Q: What surface does the binder cover on this target, a Hedgehog/Intein (Hint) domain-containing protein from Nereida?

The target sequence is: MEPKMAGRTAEQVNTYARTDHSNGVHELHTSGFVPGTLIMTAEGELPVEYLNAGDRIVSRNRGLVRLHGVHQSSDILDPIHMSAHALGPDVPRGHLSLRTDQPVLLRNWLAKALRGTPQAIIYAEKLVNGETIVRGTKRRTTLLHLQFDAPQIIYVNGLEMIVERARIASLTE

The starting minibinder is: DDDDDLSPEEREKKRRRREWLKNRKPPPLPEGLSPKEKKMFLKMLAKARKREGVDPKDLAKQAAVQTRVLGEFFEELAKLNNQ

A model of the two together, with the target as the first chain:
Amino acid sequence: MEPKMAGRTAEQVNTYARTDHSNGVHELHTSGFVPGTLIMTAEGELPVEYLNAGDRIVSRNRGLVRLHGVHQSSDILDPIHMSAHALGPDVPRGHLSLRTDQPVLLRNWLAKALRGTPQAIIYAEKLVNGETIVRGTKRRTTLLHLQFDAPQIIYVNGLEMIVERARIASLTE
Amino acid sequence: DDDDDLSPEEREKKRRRREWLKNRKPPPLPEGLSPKEKKMFLKMLAKARKREGVDPKDLAKQAAVQTRVLGEFFEELAKLNNQ
Repeated sequence: MEPKMAGRTAEQVNTYARTDHSNGVHELHTSGFVPGTLIMTAEGELPVEYLNAGDRIVSRNRGLVRLHGVHQSSDILDPIHMSAHALGPDVPRGHLSLRTDQPVLLRNWLAKALRGTPQAIIYAEKLVNGETIVRGTKRRTTLLHLQFDAPQIIYVNGLEMIVERARIASLTE
Repeated sequence: DDDDDLSPEEREKKRRRREWLKNRKPPPLPEGLSPKEKKMFLKMLAKARKREGVDPKDLAKQAAVQTRVLGEFFEELAKLNNQ
């Protein structure tokens, strides 16, 4: 079964990019990742749990940016499990588990196949295909929350991920 | 010293990070790059390797140079996209 692209069209993507969907908070842009998630840094890929404030993170839209901070939480959620190569050779690099509401930026043939656009922002849960990308069971999950002073497009196991305020995902429900 | 101020958990994280970095492989190019962007990176990498005289058999130095050049490449991309 091919994944459904419900909730995002090319027009919605453009509006999202042009409009700050943050609910009045001007300070930090944050996204949480499970331990073992690989983040591209100036020193190469590092597991998210090894990152520190001040580390230089590769950002597609801003070059090398310093991580403002990292903090840990323990949350009950049902992560999306993505097998290695589920979206192409070394995409993701290794197994990748994501929050259901993690925005993933896809480009080129994959965005065209899924949304008919040259690029698309798709929540991780909408990538579920029942075979290589599946929803896990609800369980207590450690999250490492990466904090930045501005919105970012970072590389996570070889995929482009959008980091904005956590509440941005709730605006689409 | 400064390690004495760290909790046992923090010291273990520092140790694991150090071990990871010792053994890291060169990062692959991300899939979202255009052919022109990939060509730009490869030119930058070749120039850096020539300038630094990197022995082709020294895999660790090859990996380190590639990692640094990848960071420089994204800095350049950001300048081009913003200028």

A: It covers mixed nonpolar and charged ground. The binder's first helix lies against target Leu46 and Tyr50, a loop crosses Met40 and Tyr155, and its third helix reaches Val58 and Leu64. All structures and binding effects here are computed, and none has been tested experimentally. Each trial alters the best binder so far, called the parent sequence.

Q: The first trial combines Arg24→Trp and Glu75→His. Arg24 hydrogen-bonds to the backbone of target Glu43, while Glu75 contacts target Gly63 and Leu64. Is this variant a stronger binder?

A: No, it is predicted to bind about as well. Trp24 packs against target Gly44 and Glu45, hydrogen-bonding to the latter, but His75 only grazes the target. Gains and losses may cancel.

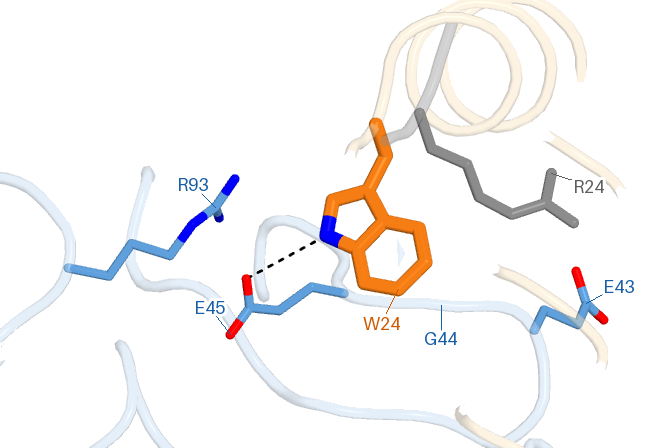
Arg24→Trp near target Glu43, Gly44 and Glu45, with the old side chain gray, the new one orange and target residues blue. Each close-up shows one of several predicted models, with close polar atoms joined by dashes; a bond that most other predictions lack is treated as absent in the text.

Q: Pro28, in the loop, rests on target Arg93, and Phe74 on target Val58 and Tyr155. With Pro28→Lys and Phe74→Tyr, does the binder hold on more tightly?

A: Seemingly not; its modeled grip loosens. Lys28 forms a salt bridge with target Asp90, and Tyr74 keeps the old partners. Losing proline's rigidity or adding a hydroxyl could be responsible.

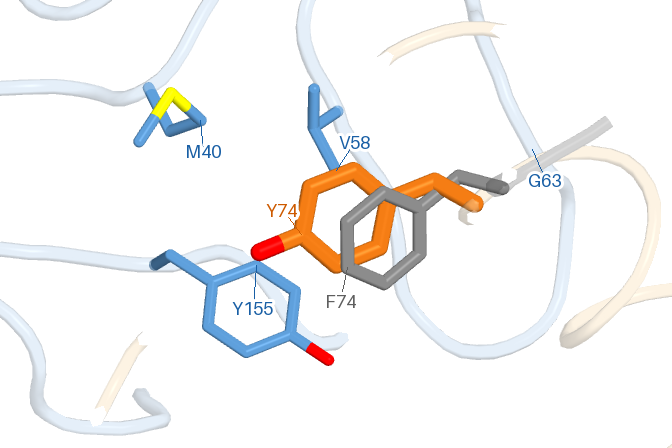
Phe74→Tyr beside target Val58 and Tyr155.

Q: Arg17 packs against target Leu46 and Tyr50, hydrogen-bonds to Tyr50's backbone and pairs with Asp55. Thr67 touches target Glu43. What is the expected effect of Arg17→Lys with Thr67→His?

A: They are expected to diminish binding greatly. Lys17 retains the packing and salt bridge but loses the hydrogen bond, and His67 makes little contact. Arginine's branched tip may matter, though either substitution could be the cause.

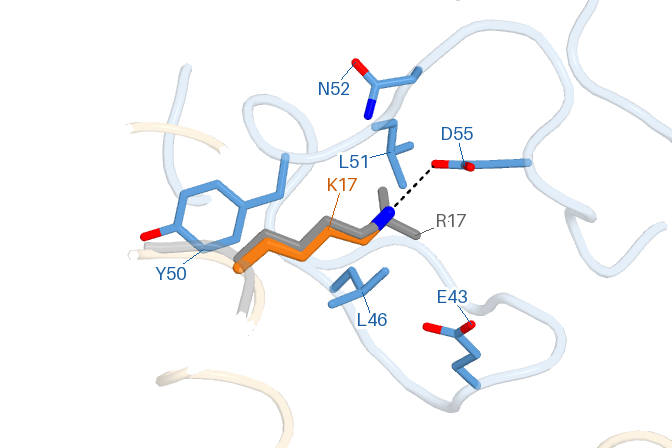
Arg17→Lys near target Leu46, Tyr50 and Asp55.

Q: Phe74 sits on target Val58 and Tyr155, and Asn82 brushes target Asn61. Is the interaction likely to be reinforced by Phe74→Met with Asn82→Asp?

A: No, likely undermined. Met74 keeps both partners and adds target Arg60, while Asp82 has no stable contact. These contacts do not explain the decline.

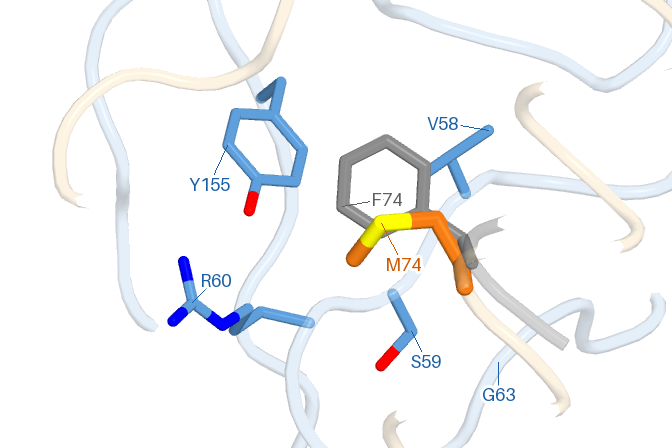
Phe74→Met among target Val58, Arg60 and Tyr155.

Q: Lys38, in the binder's second helix, has no lasting target contact. Is the Lys38→Ile variant a stronger binder?

A: Yes, it is predicted to be stronger, and it becomes the parent sequence. Ile38 makes no lasting contact either, so any benefit is presumably indirect, perhaps through the binder's own packing.

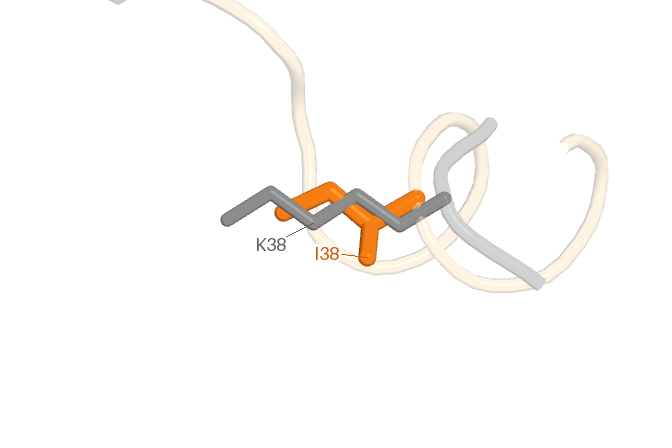
Lys38→Ile, with no target residue close enough to draw.

Q: Leu70, in the third helix, leans on target Met40. Does Leu70→Ile tighten the hold?

A: Seemingly not; the predicted grip stays similar. Ile70 only skims target Met40 and Val58, suggesting that close packing here is dispensable.

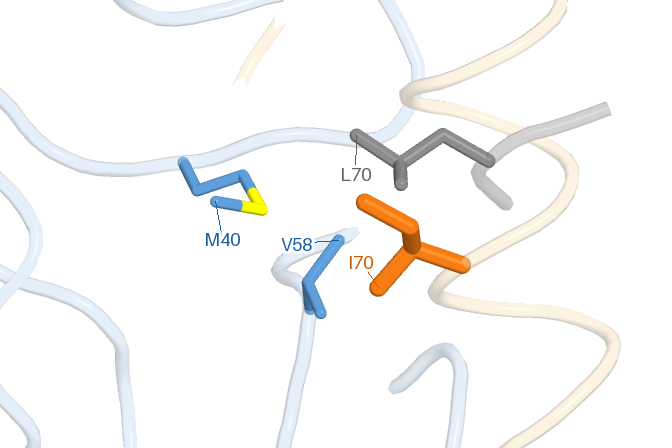
Leu70→Ile near target Met40 and Val58.

Q: Neighboring Gly71 just grazes target Leu64. What should Gly71→Ile do to binding?

A: It is expected to weaken it sharply. Ile71 does pack against target Ala42 and Leu64, but a bulky, branched side chain probably crowds the spot where the helix approaches the target.

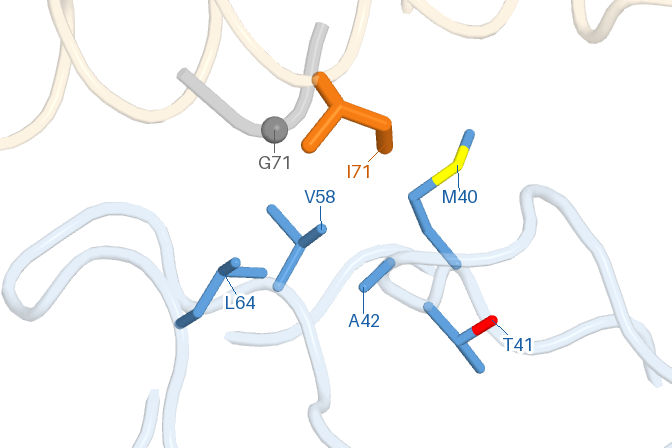
Gly71→Ile beside target Ala42 and Leu64.

Q: Would Phe74→Leu alone, replacing the ring that meets target Val58 and Tyr155, reinforce the interaction?

A: No, it is likely left as is. Leu74 packs against target Arg60 instead, so an aromatic ring appears optional.

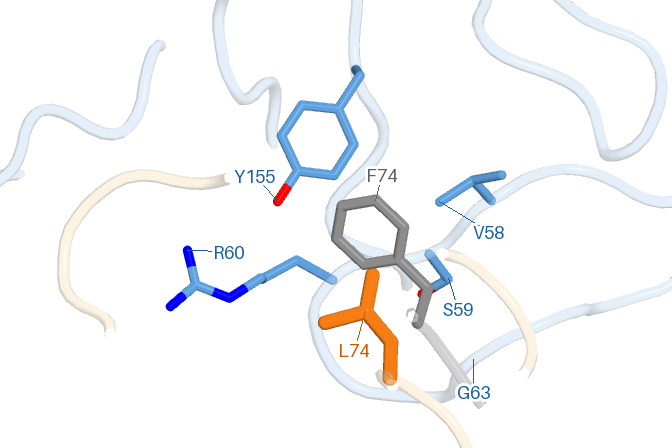
Phe74→Leu near target Val58, Arg60 and Tyr155.

Q: Arg17 engages target Leu46, Tyr50 and Asp55, and in the starting design Glu37 forms a salt bridge with target Arg60. Do Arg17→Leu and Glu37→Val make a stronger binder?

A: No, a far weaker one is predicted. The model cannot place it reliably, so its contacts are unknown. Neither new side chain can form a salt bridge, which is a plausible cause.

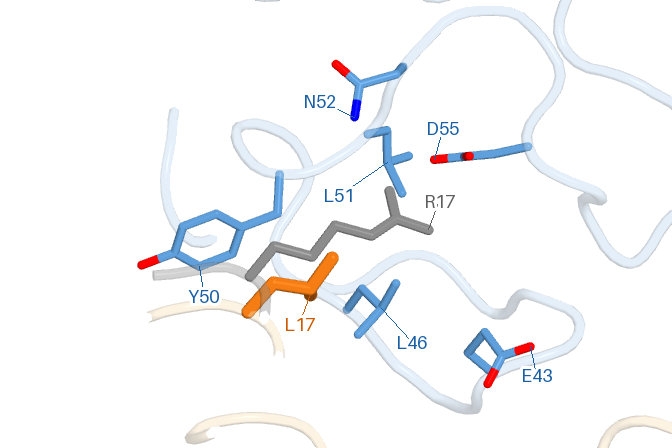
Arg17→Leu with target Leu46, Tyr50 and Asp55.

Q: Leu21 nestles against target Glu43 and Leu46, and Phe74 against target Val58 and Tyr155. Does the variant with Leu21→Tyr and Phe74→Ile hold on more tightly?

A: Seemingly not; its computed grip loosens greatly. Tyr21 keeps the old partners, adds target Gly44 and hydrogen-bonds to Thr41, while Ile74 shifts to target Arg60. Tyrosine may be too large, or isoleucine's branching may suit the helix poorly.

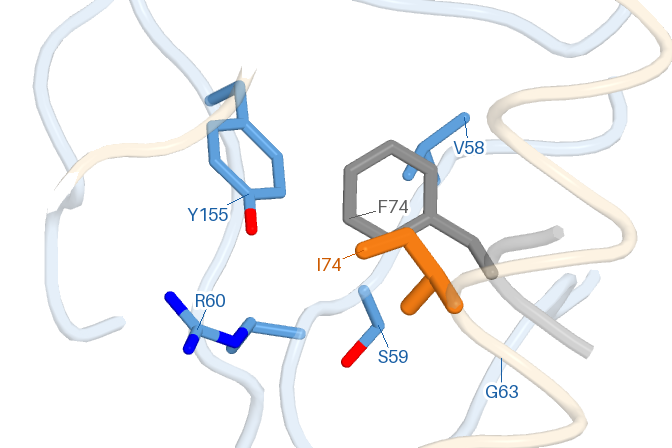
Phe74→Ile near target Val58, Arg60 and Tyr155.

Q: Leu21 touches target Glu43 and Leu46, and Ala78 touches target Arg62. What effect is expected from Leu21→Ile with Ala78→Pro?

A: Essentially none. Ile21 preserves leucine's contacts, and Pro78 loses touch with the target. Proline disrupts helices, but may cost little so near the chain's end.

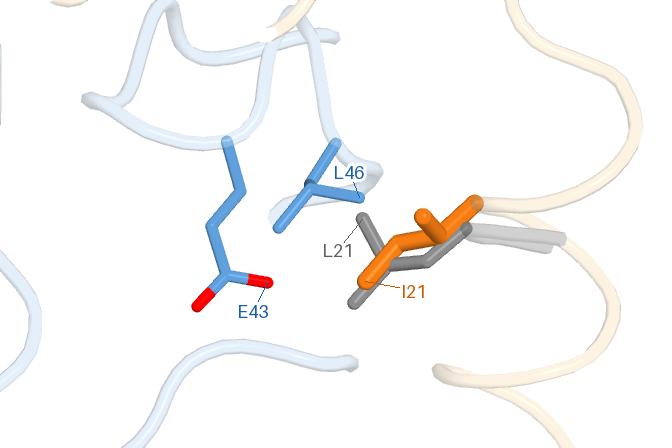
Leu21→Ile beside target Glu43 and Leu46.

Q: Arg24 hydrogen-bonds to the backbone of target Glu43, and binder Ala60 has no steady contact. Are Arg24→Gln and Ala60→Gly likely to reinforce the interaction?

A: Yes, likely reinforced, and both join Ile38 in the parent sequence. Gln24 hydrogen-bonds to the backbones of target Glu43 and Glu45, while Gly60 stays out of contact. An amide can both donate and accept hydrogen bonds, which may suit this exposed backbone, but the two substitutions' contributions cannot be separated.

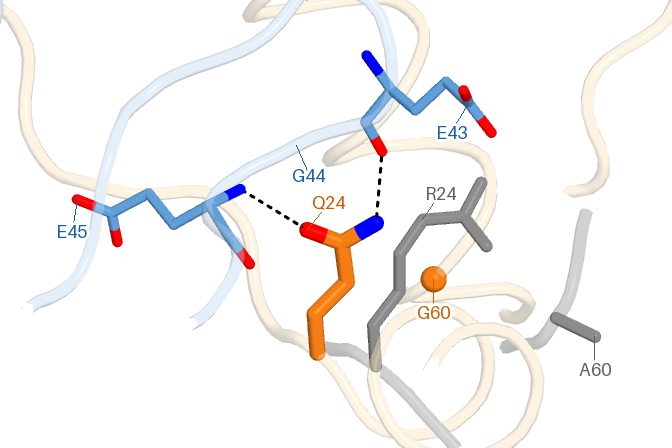
Arg24→Gln and Ala60→Gly, with target Glu43, Gly44 and Glu45.

Q: Arg18 has no steady contact, and Phe74 now touches target Val58, Arg60 and Tyr155. Is a variant with Arg18→Glu and Phe74→Leu stronger?

A: No, predicted binding is about equal. Glu18 remains uninvolved, and Leu74 keeps only target Arg60, again suggesting that leucine is an adequate stand-in.

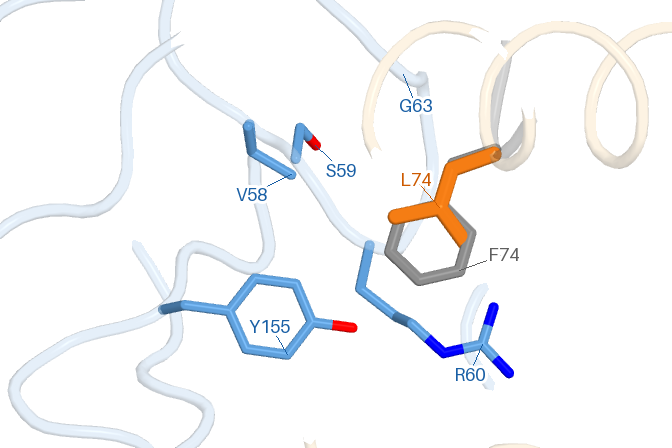
Phe74→Leu alongside target Val58, Arg60 and Tyr155.

Q: Arg16 lies against target Tyr50, while Asn81 has no regular partner. Do Arg16→Trp and Asn81→Ile tighten the grip?

A: Seemingly not; it stays similar in the model. Trp16 also rests on Tyr50, and Ile81 finds no steady partner. Either long side chain at position 16 can apparently cover the tyrosine.

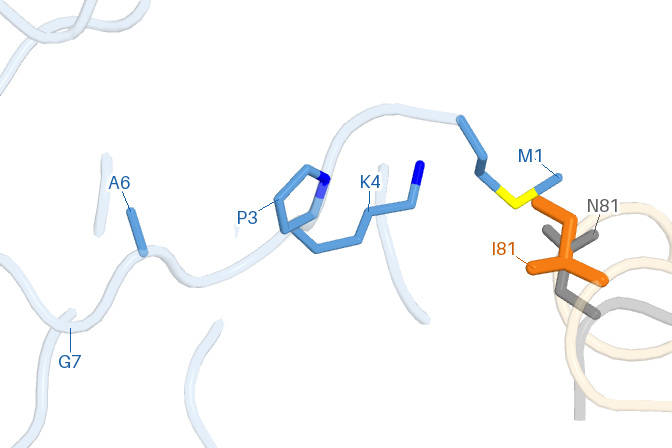
Asn81→Ile near target Met1, Pro3 and Lys4.

Q: Arg68 packs against target Ala42, close to the like-charged target Arg56. What is expected of Arg68→His?

A: No real effect on binding. His68 keeps the Ala42 contact without the like-charge pairing, so that repulsion may be minor.

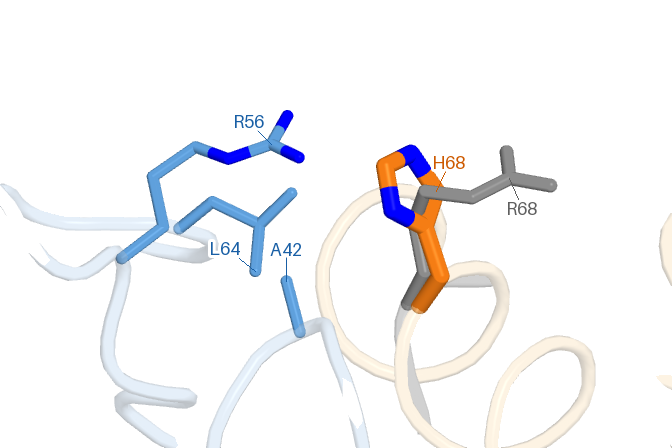
Arg68→His near target Ala42 and Arg56.

Q: Which design is best overall?

A: The one carrying Arg24→Gln, Lys38→Ile and Ala60→Gly, which has a confidently modeled interface and is predicted to bind far better than the start.

Its sequence is: DDDDDLSPEEREKKRRRREWLKNQKPPPLPEGLSPKEIKMFLKMLAKARKREGVDPKDLGKQAAVQTRVLGEFFEELAKLNNQ

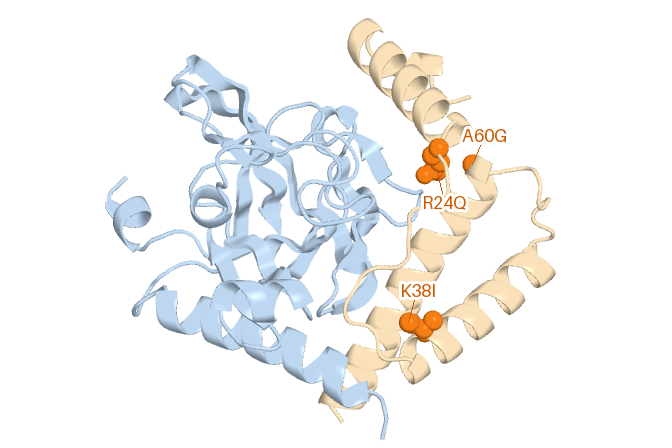
The final complex, with the target pale blue, the binder pale orange and the substituted side chains as orange spheres.

Q: What does this target want from a binder?

A: The predictions favor a first helix that surrounds target Leu46 and Tyr50 with Lys13, Arg16, Arg17, Trp20 and Leu21. Arg17 also pairs with target Glu43 and Asp55, and both variants replacing it fare much worse, though each has another substitution. Lys13 and Trp20 supply packing and hydrogen bonds, but their replacement is untested.

They also favor a medium-sized aliphatic residue at binder position 21, a backbone-binding glutamine at 24 together with glycine at 60, and isoleucine at 38, away from the interface. The loop's prolines cover target Met40, Arg93 and Tyr155. In the third helix, Thr67 hydrogen-bonds to the target backbone, position 71 is best left as glycine, and 74 accepts phenylalanine or leucine.

The predictions argue against bulk at binder position 71 and, less certainly, against losing Arg17 or putting tyrosine at 21. Extra contacts alone are no guarantee of better predicted binding.